# Side-chain replacements in a nanobody against a Cro/C1-type HTH protein

The target is a Cro/C1-type HTH DNA-binding domain protein.

Target sequence: MKISKQNSNEAIPTFKYLLKTKQEETGISCEQIAKLTGIPYSTVGRIRYNSIKSIKLEHVVKIAKVLDIDLNELKGE

Starting nanobody, numbered sequentially along the chain: QVQLVETGGGLVQAGGSLRLSCAASGNISSIALMGWFRQAPGKQRELVAAITREGNPAYADSVKGRFTISRDNTKGSVYLQMNSLKPEDTAVYYCAALGRDSLGVSTLYWGRGTQVTVSS

In silico complex, binder last:
Amino acid sequence: MKISKQNSNEAIPTFKYLLKTKQEETGISCEQIAKLTGIPYSTVGRIRYNSIKSIKLEHVVKIAKVLDIDLNELKGE
Amino acid sequence: QVQLVETGGGLVQAGGSLRLSCAASGNISSIALMGWFRQAPGKQRELVAAITREGNPAYADSVKGRFTISRDNTKGSVYLQMNSLKPEDTAVYYCAALGRDSLGVSTLYWGRGTQVTVSS
């Protein structure tokens, strides 16, 4: 299952913003996120910096759990 | 609220070892990521190590192979075993935790810090 623009109007931009904000707050790099989550470094980098069309839900959940990101913010609320 | 208290700092000769401990109190069930940061005089604070609730660690390159982070979720404690210490490891070490405040807002909590001094 994936989060995509078709599944939510603002979910991907919102998640990228929250990820950026948590990285700035904590100082944790994409490489460190990859190690903490088990997600490949290149995938974390693409999520963070690239214009992407979809993100695996598994990756969103893992990153959010590690960085304490409130996934309710992705529901467009 | 979460409060963090570090112990285990001190003066040690290069090549020696120290073990830092951090005890969390308050809303410890809300704590997600825990870790250690350090700040040397005149330098920016930097991440040393972090560990998830599941026990997955990450380390700064400068400490890999020498430092080991671990945590006890039941106690809300995190530990840093520091081996093969070098003078450049001299810094104040801060415990940090991502937890929730009384309103449920994700908040980064900091301990007061413990001094580690490595002499040559």

Nothing here was measured: all structures and effects on binding are computed predictions.

## Design 1: V105R

The binder's Val105, in CDR3, has no lasting contact with the target and is replaced by arginine. In silico, the variant is about level with the starting nanobody, which remains the incumbent. Arg105 finds no partner either, which probably explains why the added length and charge matter so little.

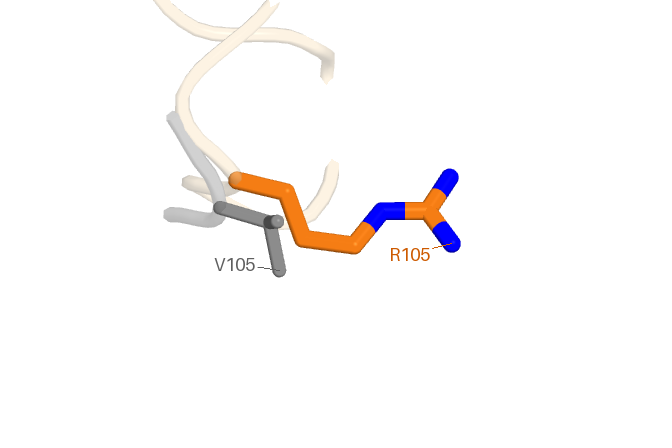
V105R, with the old side chain in gray and the new in orange; target residues, otherwise blue, are too distant to appear. In every panel, a dashed line is a polar contact in that particular model; the text counts only contacts that most of the models share.

## Design 2: A50W, T52I and P57D

Three replacements fall in CDR2, where Ala50 rests on the target's Leu36, Thr52 lies against its Leu36 and Val66, and Pro57 grazes its Lys35 and Leu36. The design underperforms the incumbent by a wide margin in silico and is discarded. No reliable complex is predicted. Tryptophan may be too large for the space beside Leu36, but its effect cannot be separated from those of the other replacements.

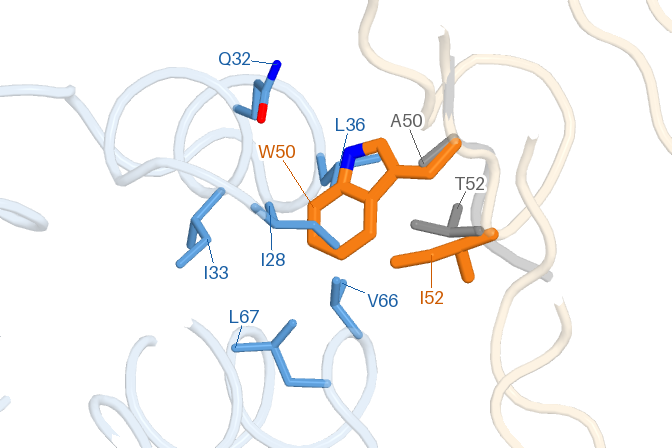
A50W and T52I, overlaid on the incumbent's pose, with target residues Ile28, Gln32, Ile33, Leu36, Val66 and Leu67.

## Design 3: A32R and R100N

Both replaced residues meet the target's Asp68: Ala32 of CDR1 sits against it, and Arg100 of CDR3 forms a salt bridge with it. In silico the pair severely underperforms, and the incumbent stands. The nanobody can no longer be placed with confidence. Asparagine lacks the charge for the salt bridge, and arginine may crowd the space that alanine occupied; either could be responsible.

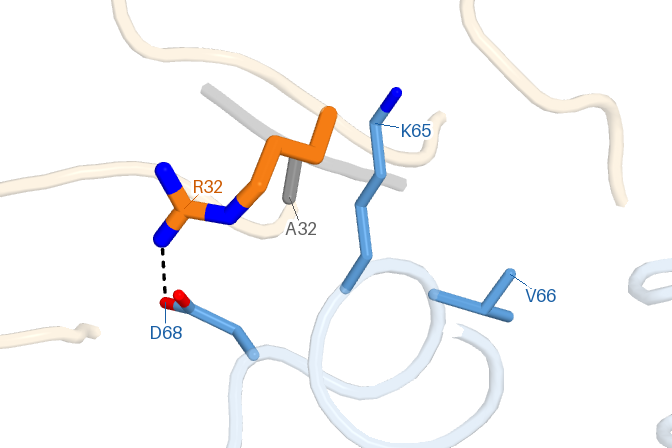
A32R beside the target's Lys65, Val66 and Asp68.

## Design 4: L98R

Arginine replaces CDR3's Leu98, which lies against the target's Thr26, Leu67 and Asp68. This variant greatly underperforms in silico, so leucine stays. With no dependable binding pose, the reason must be inferred: a long, charged side chain probably fits poorly where a compact hydrocarbon was packed, even with an aspartate nearby.

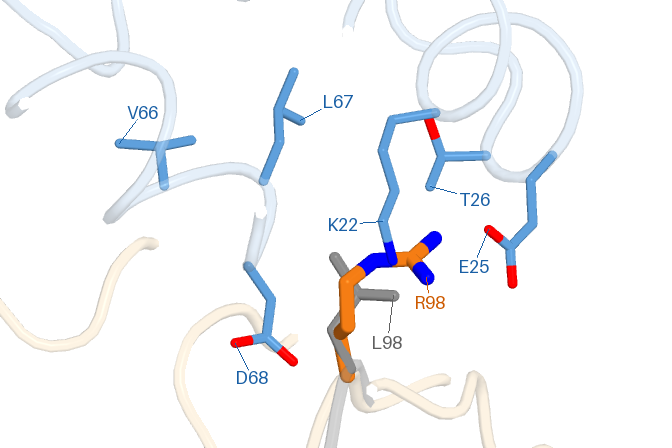
L98R, superimposed on the incumbent's pose, among target residues Lys22, Glu25, Thr26, Val66, Leu67 and Asp68.

## Design 5: P57T

Pro57 of CDR2, in glancing contact with the target's Lys35 and Leu36, becomes threonine. The design outperforms the incumbent in silico and takes its place. Thr57 touches the same residues just as lightly, but the neighboring Asn56 gains a hydrogen bond to the backbone of the target's Leu36, and the binder's Ser106 now nestles against the target's Asp68. Removing the proline ring may let the loop settle more favorably.

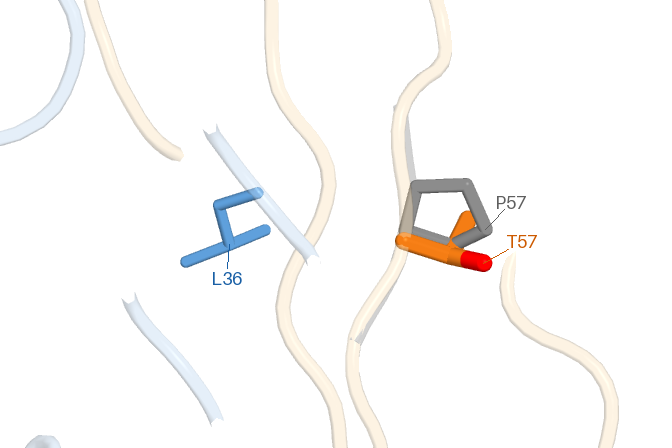
P57T next to the target's Leu36.

## Design 6: A58Y and R100K

Tyrosine replaces CDR2's Ala58, which contacts the target's Gln32 and Leu36, while lysine replaces CDR3's Arg100, which lies along the target's Asp68 and pairs with its charge. Together they underperform heavily in silico, and neither is kept. The model finds no convincing complex. The aromatic ring may not fit against the target helix, or lysine, though still positive, may fail to reproduce arginine's reach and geometry.

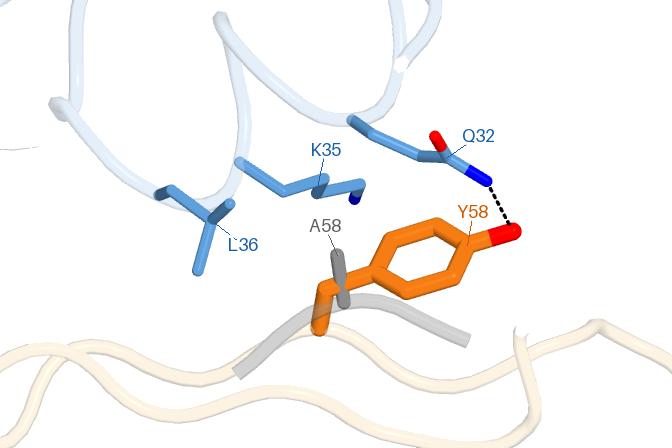
A58Y with the target's Gln32, Lys35 and Leu36.

## Design 7: L103R

Leu103, a CDR3 residue without a steady partner on the target, is changed to arginine. The computed result is roughly a tie, leaving the incumbent in place. Arg103 also stays free of the target, consistent with a tolerant position. A salt bridge appears between the framework's Lys64 and the target's Glu31, without evident benefit.

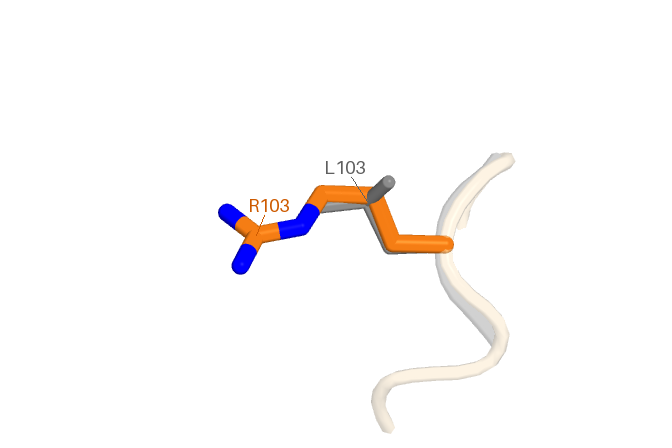
L103R, with no target residue near enough to draw.

## Design 8: L98W

Tryptophan takes the place of CDR3's Leu98, which in the incumbent contacts the target's Leu67 and Asp68. The variant underperforms sharply in silico and is dropped. It yields no trustworthy pose. Since a hydrophobic ring fares as poorly as arginine did, the site probably selects for size and shape, and hydrophobicity alone is not enough.

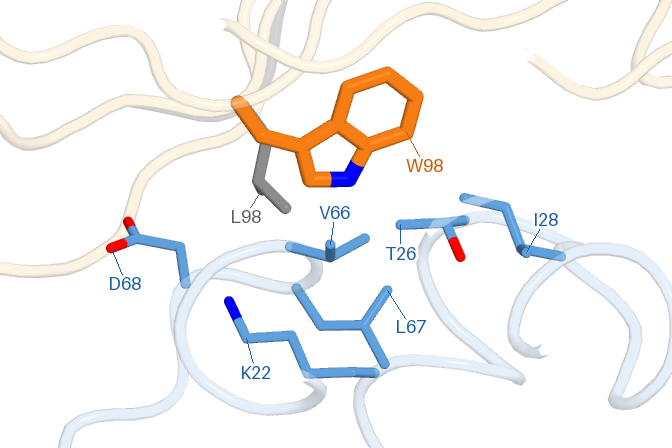
L98W, overlaid on the incumbent's pose, with target residues Lys22, Thr26, Ile28, Val66, Leu67 and Asp68.

## Design 9: A50G

This replacement removes the methyl group with which Ala50 of CDR2 meets the target's Leu36. In silico, glycine underperforms by a large margin, and alanine is retained. The predicted docking becomes unreliable. The methyl may supply important hydrophobic packing, or glycine may loosen the backbone that supports CDR2.

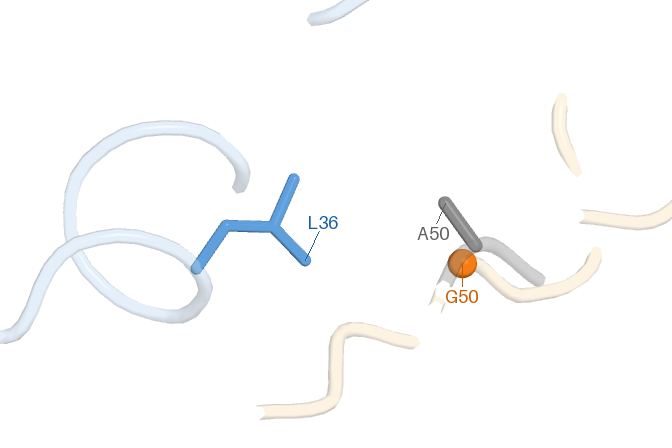
A50G opposite the target's Leu36.

## Design 10: T52S, G55S and V105I

Of the binder residues replaced here, Thr52 in CDR2 presses on the target's Leu36 and Val66, whereas Gly55 in CDR2 and Val105 in CDR3 make no persistent contact. The combination outperforms the incumbent in silico, and all three replacements are carried forward. Ser52 only brushes Leu36 and Val66, while Ser55 and Ile105 remain unengaged. No added contact explains the gain. A smaller residue at 52 may ease the fit, although this design does not isolate it.

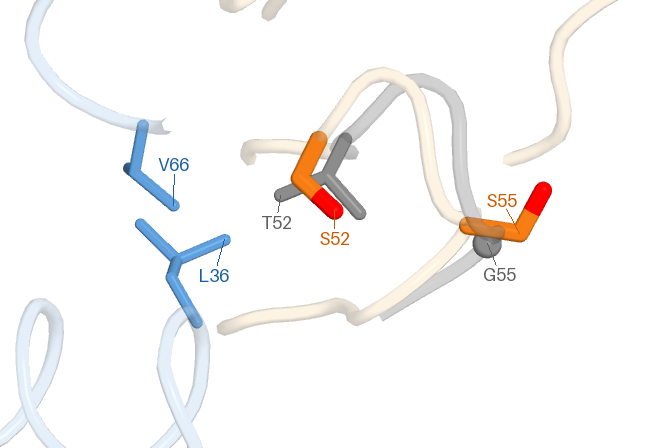
T52S and G55S with the target's Leu36 and Val66.

## Design 11: Y59K, L98Y and S106R

In the incumbent, Tyr59 of CDR2 skims the target's Gln32. In CDR3, Leu98 sits against the target's Leu67 and Asp68, and Ser106 hydrogen-bonds to its Lys22 and Asp68. Replacing all three gives a design that strongly underperforms in silico and is set aside. No credible binding arrangement emerges. Tyrosine at 98 fits the earlier pattern of poorly tolerated larger residues, but the loss of serine's hydrogen bonds or the change at 59 could also contribute.

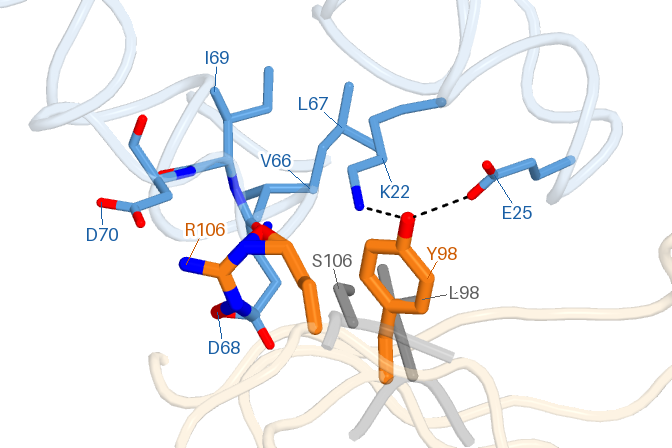
L98Y and S106R among target residues Lys22, Glu25 and Val66 through Asp70.

## Design 12: T57S and L103R

Serine replaces CDR2's Thr57, which lightly touches the target's Lys35 and Leu36, and arginine replaces the unengaged Leu103 of CDR3. This pair outperforms in silico, and the design becomes the incumbent. Ser57 keeps the same faint contacts and Arg103 makes no stable ones, so the contacts do not explain the improvement. Because L103R alone was neutral in an earlier background, T57S is the likelier contributor.

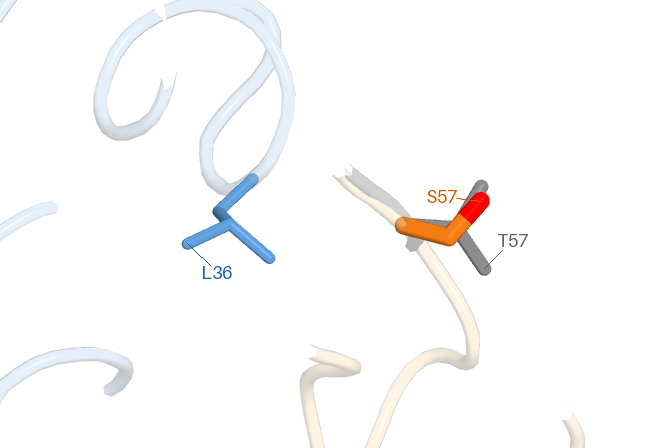
T57S beside the target's Leu36.

## Design 13: S52T

Ser52 of CDR2, which just reaches the target's Leu36 and Val66, returns to threonine. The reversion underperforms in silico, so serine is kept. Thr52 packs more fully against both residues, yet the binder's Glu54 loses its packing against the target's Lys65. The extra methyl group may shift the loop, making closer contact at one position at a neighbor's expense.

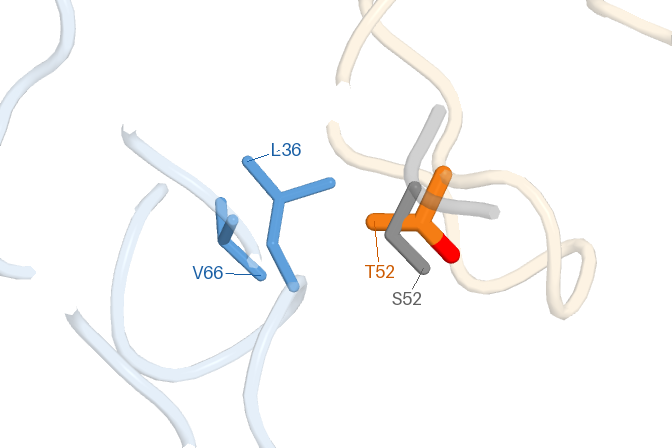
S52T with the target's Leu36 and Val66.

## Design 14: S52T, S55G and S57T

Three CDR2 serines change together. Ser52 grazes the target's Leu36 and Val66, Ser57 grazes its Lys35 and Leu36, and Ser55 has no regular partner. In silico the design underperforms substantially, and the incumbent is unchanged. Thr52 now rests on Leu36 alone, Gly55 and Thr57 gain no contacts, and the binder's Glu54 again stops packing against the target's Lys65. The loss exceeds that from S52T alone, suggesting an added cost at position 55, position 57 or both.

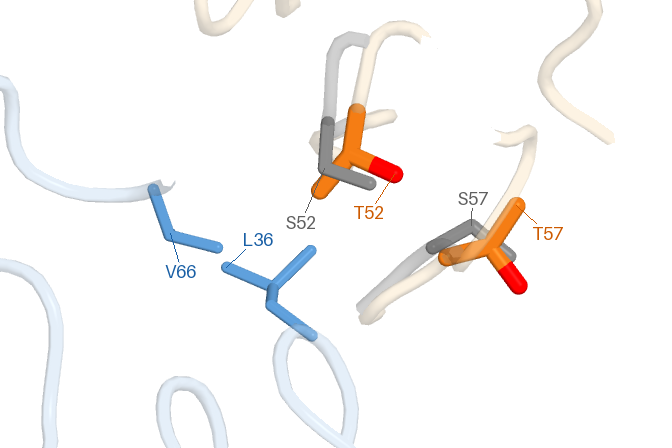
S52T and S57T near the target's Leu36 and Val66.

## Design 15: E54D and S55G

Glu54 in CDR2, which both packs against the target's Lys65 and forms a salt bridge with it, is shortened to aspartate, and the unengaged Ser55 becomes glycine. The variant performs much like the incumbent in silico and is not adopted. Asp54 keeps the salt bridge without the packing, and Gly55 stays clear of the target. Charge may therefore matter more than length at 54, and the lost Lys65 packing is unlikely to be the whole explanation for the cost of S52T.

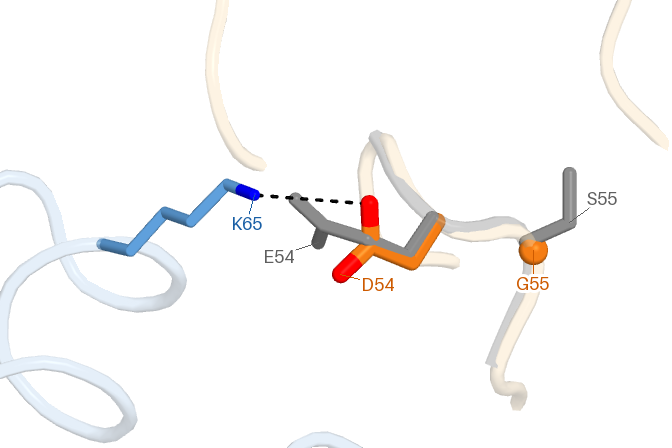
E54D and S55G with the target's Lys65.

## Design 16: S52T, S57T and R103L

Threonines replace CDR2's Ser52, at the edge of the target's Leu36 and Val66, and Ser57, at the edge of its Lys35 and Leu36. In CDR3, the partnerless Arg103 reverts to leucine. The design is rejected, underperforming the incumbent by a wide margin in silico. Thr52 lies against Leu36, Thr57 retains only light contacts, and Leu103 remains free. The threonine pair is shared with design 14, which suggests that β-branched side chains at both positions suit this loop poorly.

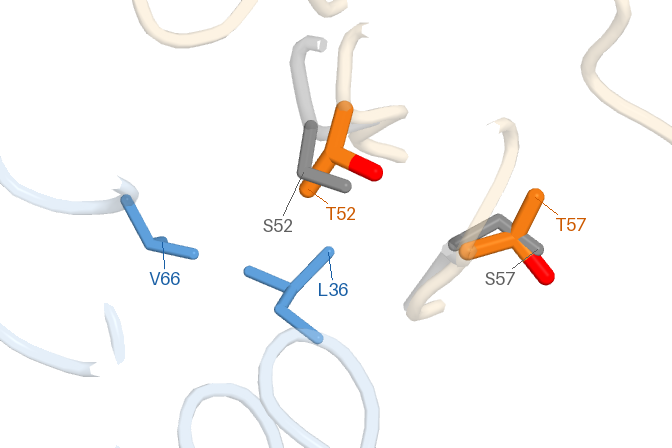
S52T and S57T alongside target residues Leu36 and Val66.

## Design 17: I105R

Arginine replaces Ile105, a CDR3 residue that does not durably touch the target. In silico there is little to choose between the two, and isoleucine stays. Arg105 likewise makes no steady contact, supporting the inference from design 1 that this position is permissive.

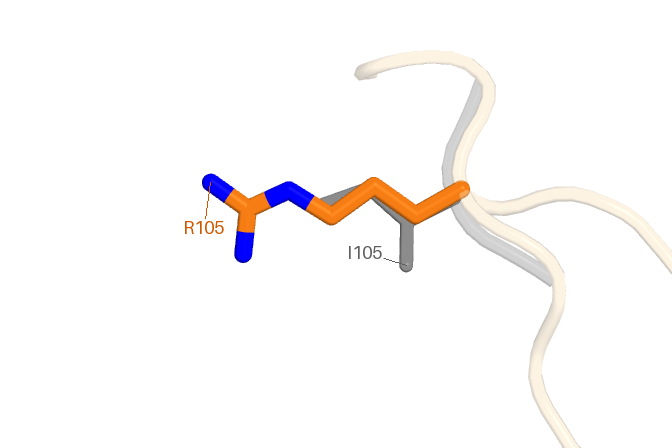
I105R, with no target residue within drawing distance.

## Design 18: S55G

Ser55 of CDR2, which lacks a consistent target contact, is changed to glycine on its own. The design roughly matches the incumbent in silico and does not displace it. Gly55 is equally uninvolved. Its neutrality here points to S57T as the more probable source of the extra loss in design 14.

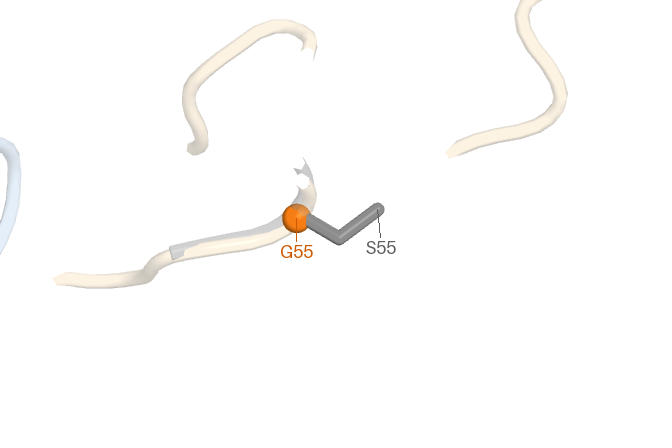
S55G, with no target residue close enough to show.

## The final design

The best design overall is design 12, which differs from the start by T52S, G55S, P57S, L103R and V105I. It far outperforms the starting nanobody in silico, although its interface is predicted with only moderate confidence.

Final sequence: QVQLVETGGGLVQAGGSLRLSCAASGNISSIALMGWFRQAPGKQRELVAAISRESNSAYADSVKGRFTISRDNTKGSVYLQMNSLKPEDTAVYYCAALGRDSRGISTLYWGRGTQVTVSS

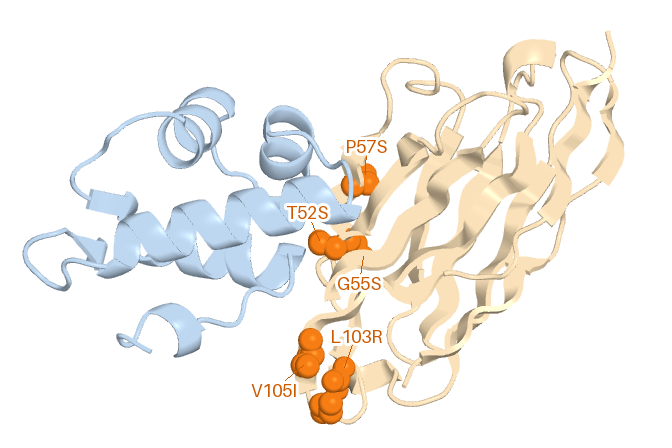
The final complex, with the target in pale blue, the binder in pale orange and the side chains that differ from the start as orange spheres.

## What the predictions favor

Around the target's Leu36, the predictions favor small side chains in CDR2. Position 50 does best with alanine, whose methyl cannot be spared, while positions 52 and 57 favor serine, with the most direct evidence at 52. The binder's Asn56 hydrogen-bonds to the Leu36 backbone, and its Leu33 and Ala58 add packing. Designs with aromatic residues at 50 or 58 fare poorly, though each carries other replacements too. At 54, either acidic residue can pair with the target's Lys65.

Around the target's Leu67 and Asp68, the favored binder keeps Leu98 for compact hydrophobic packing, with neither arginine nor tryptophan an acceptable substitute. It also keeps the small Ala32, the salt-bridging Arg100 and the hydrogen-bonding Ser106, although these are varied only in combination. The binder's Phe37, Lys64 and Leu108 contact the target's Thr26, Glu31 and Glu25, respectively, but their importance is untested.

Binder positions 55, 103 and 105 lie outside the steady interface and tolerate the replacements tried. Predicted binding is thus best served by preserving the snug nonpolar contacts and charge pairs, keeping serines at the rim of the Leu36 patch, and avoiding added bulk where the surfaces already meet.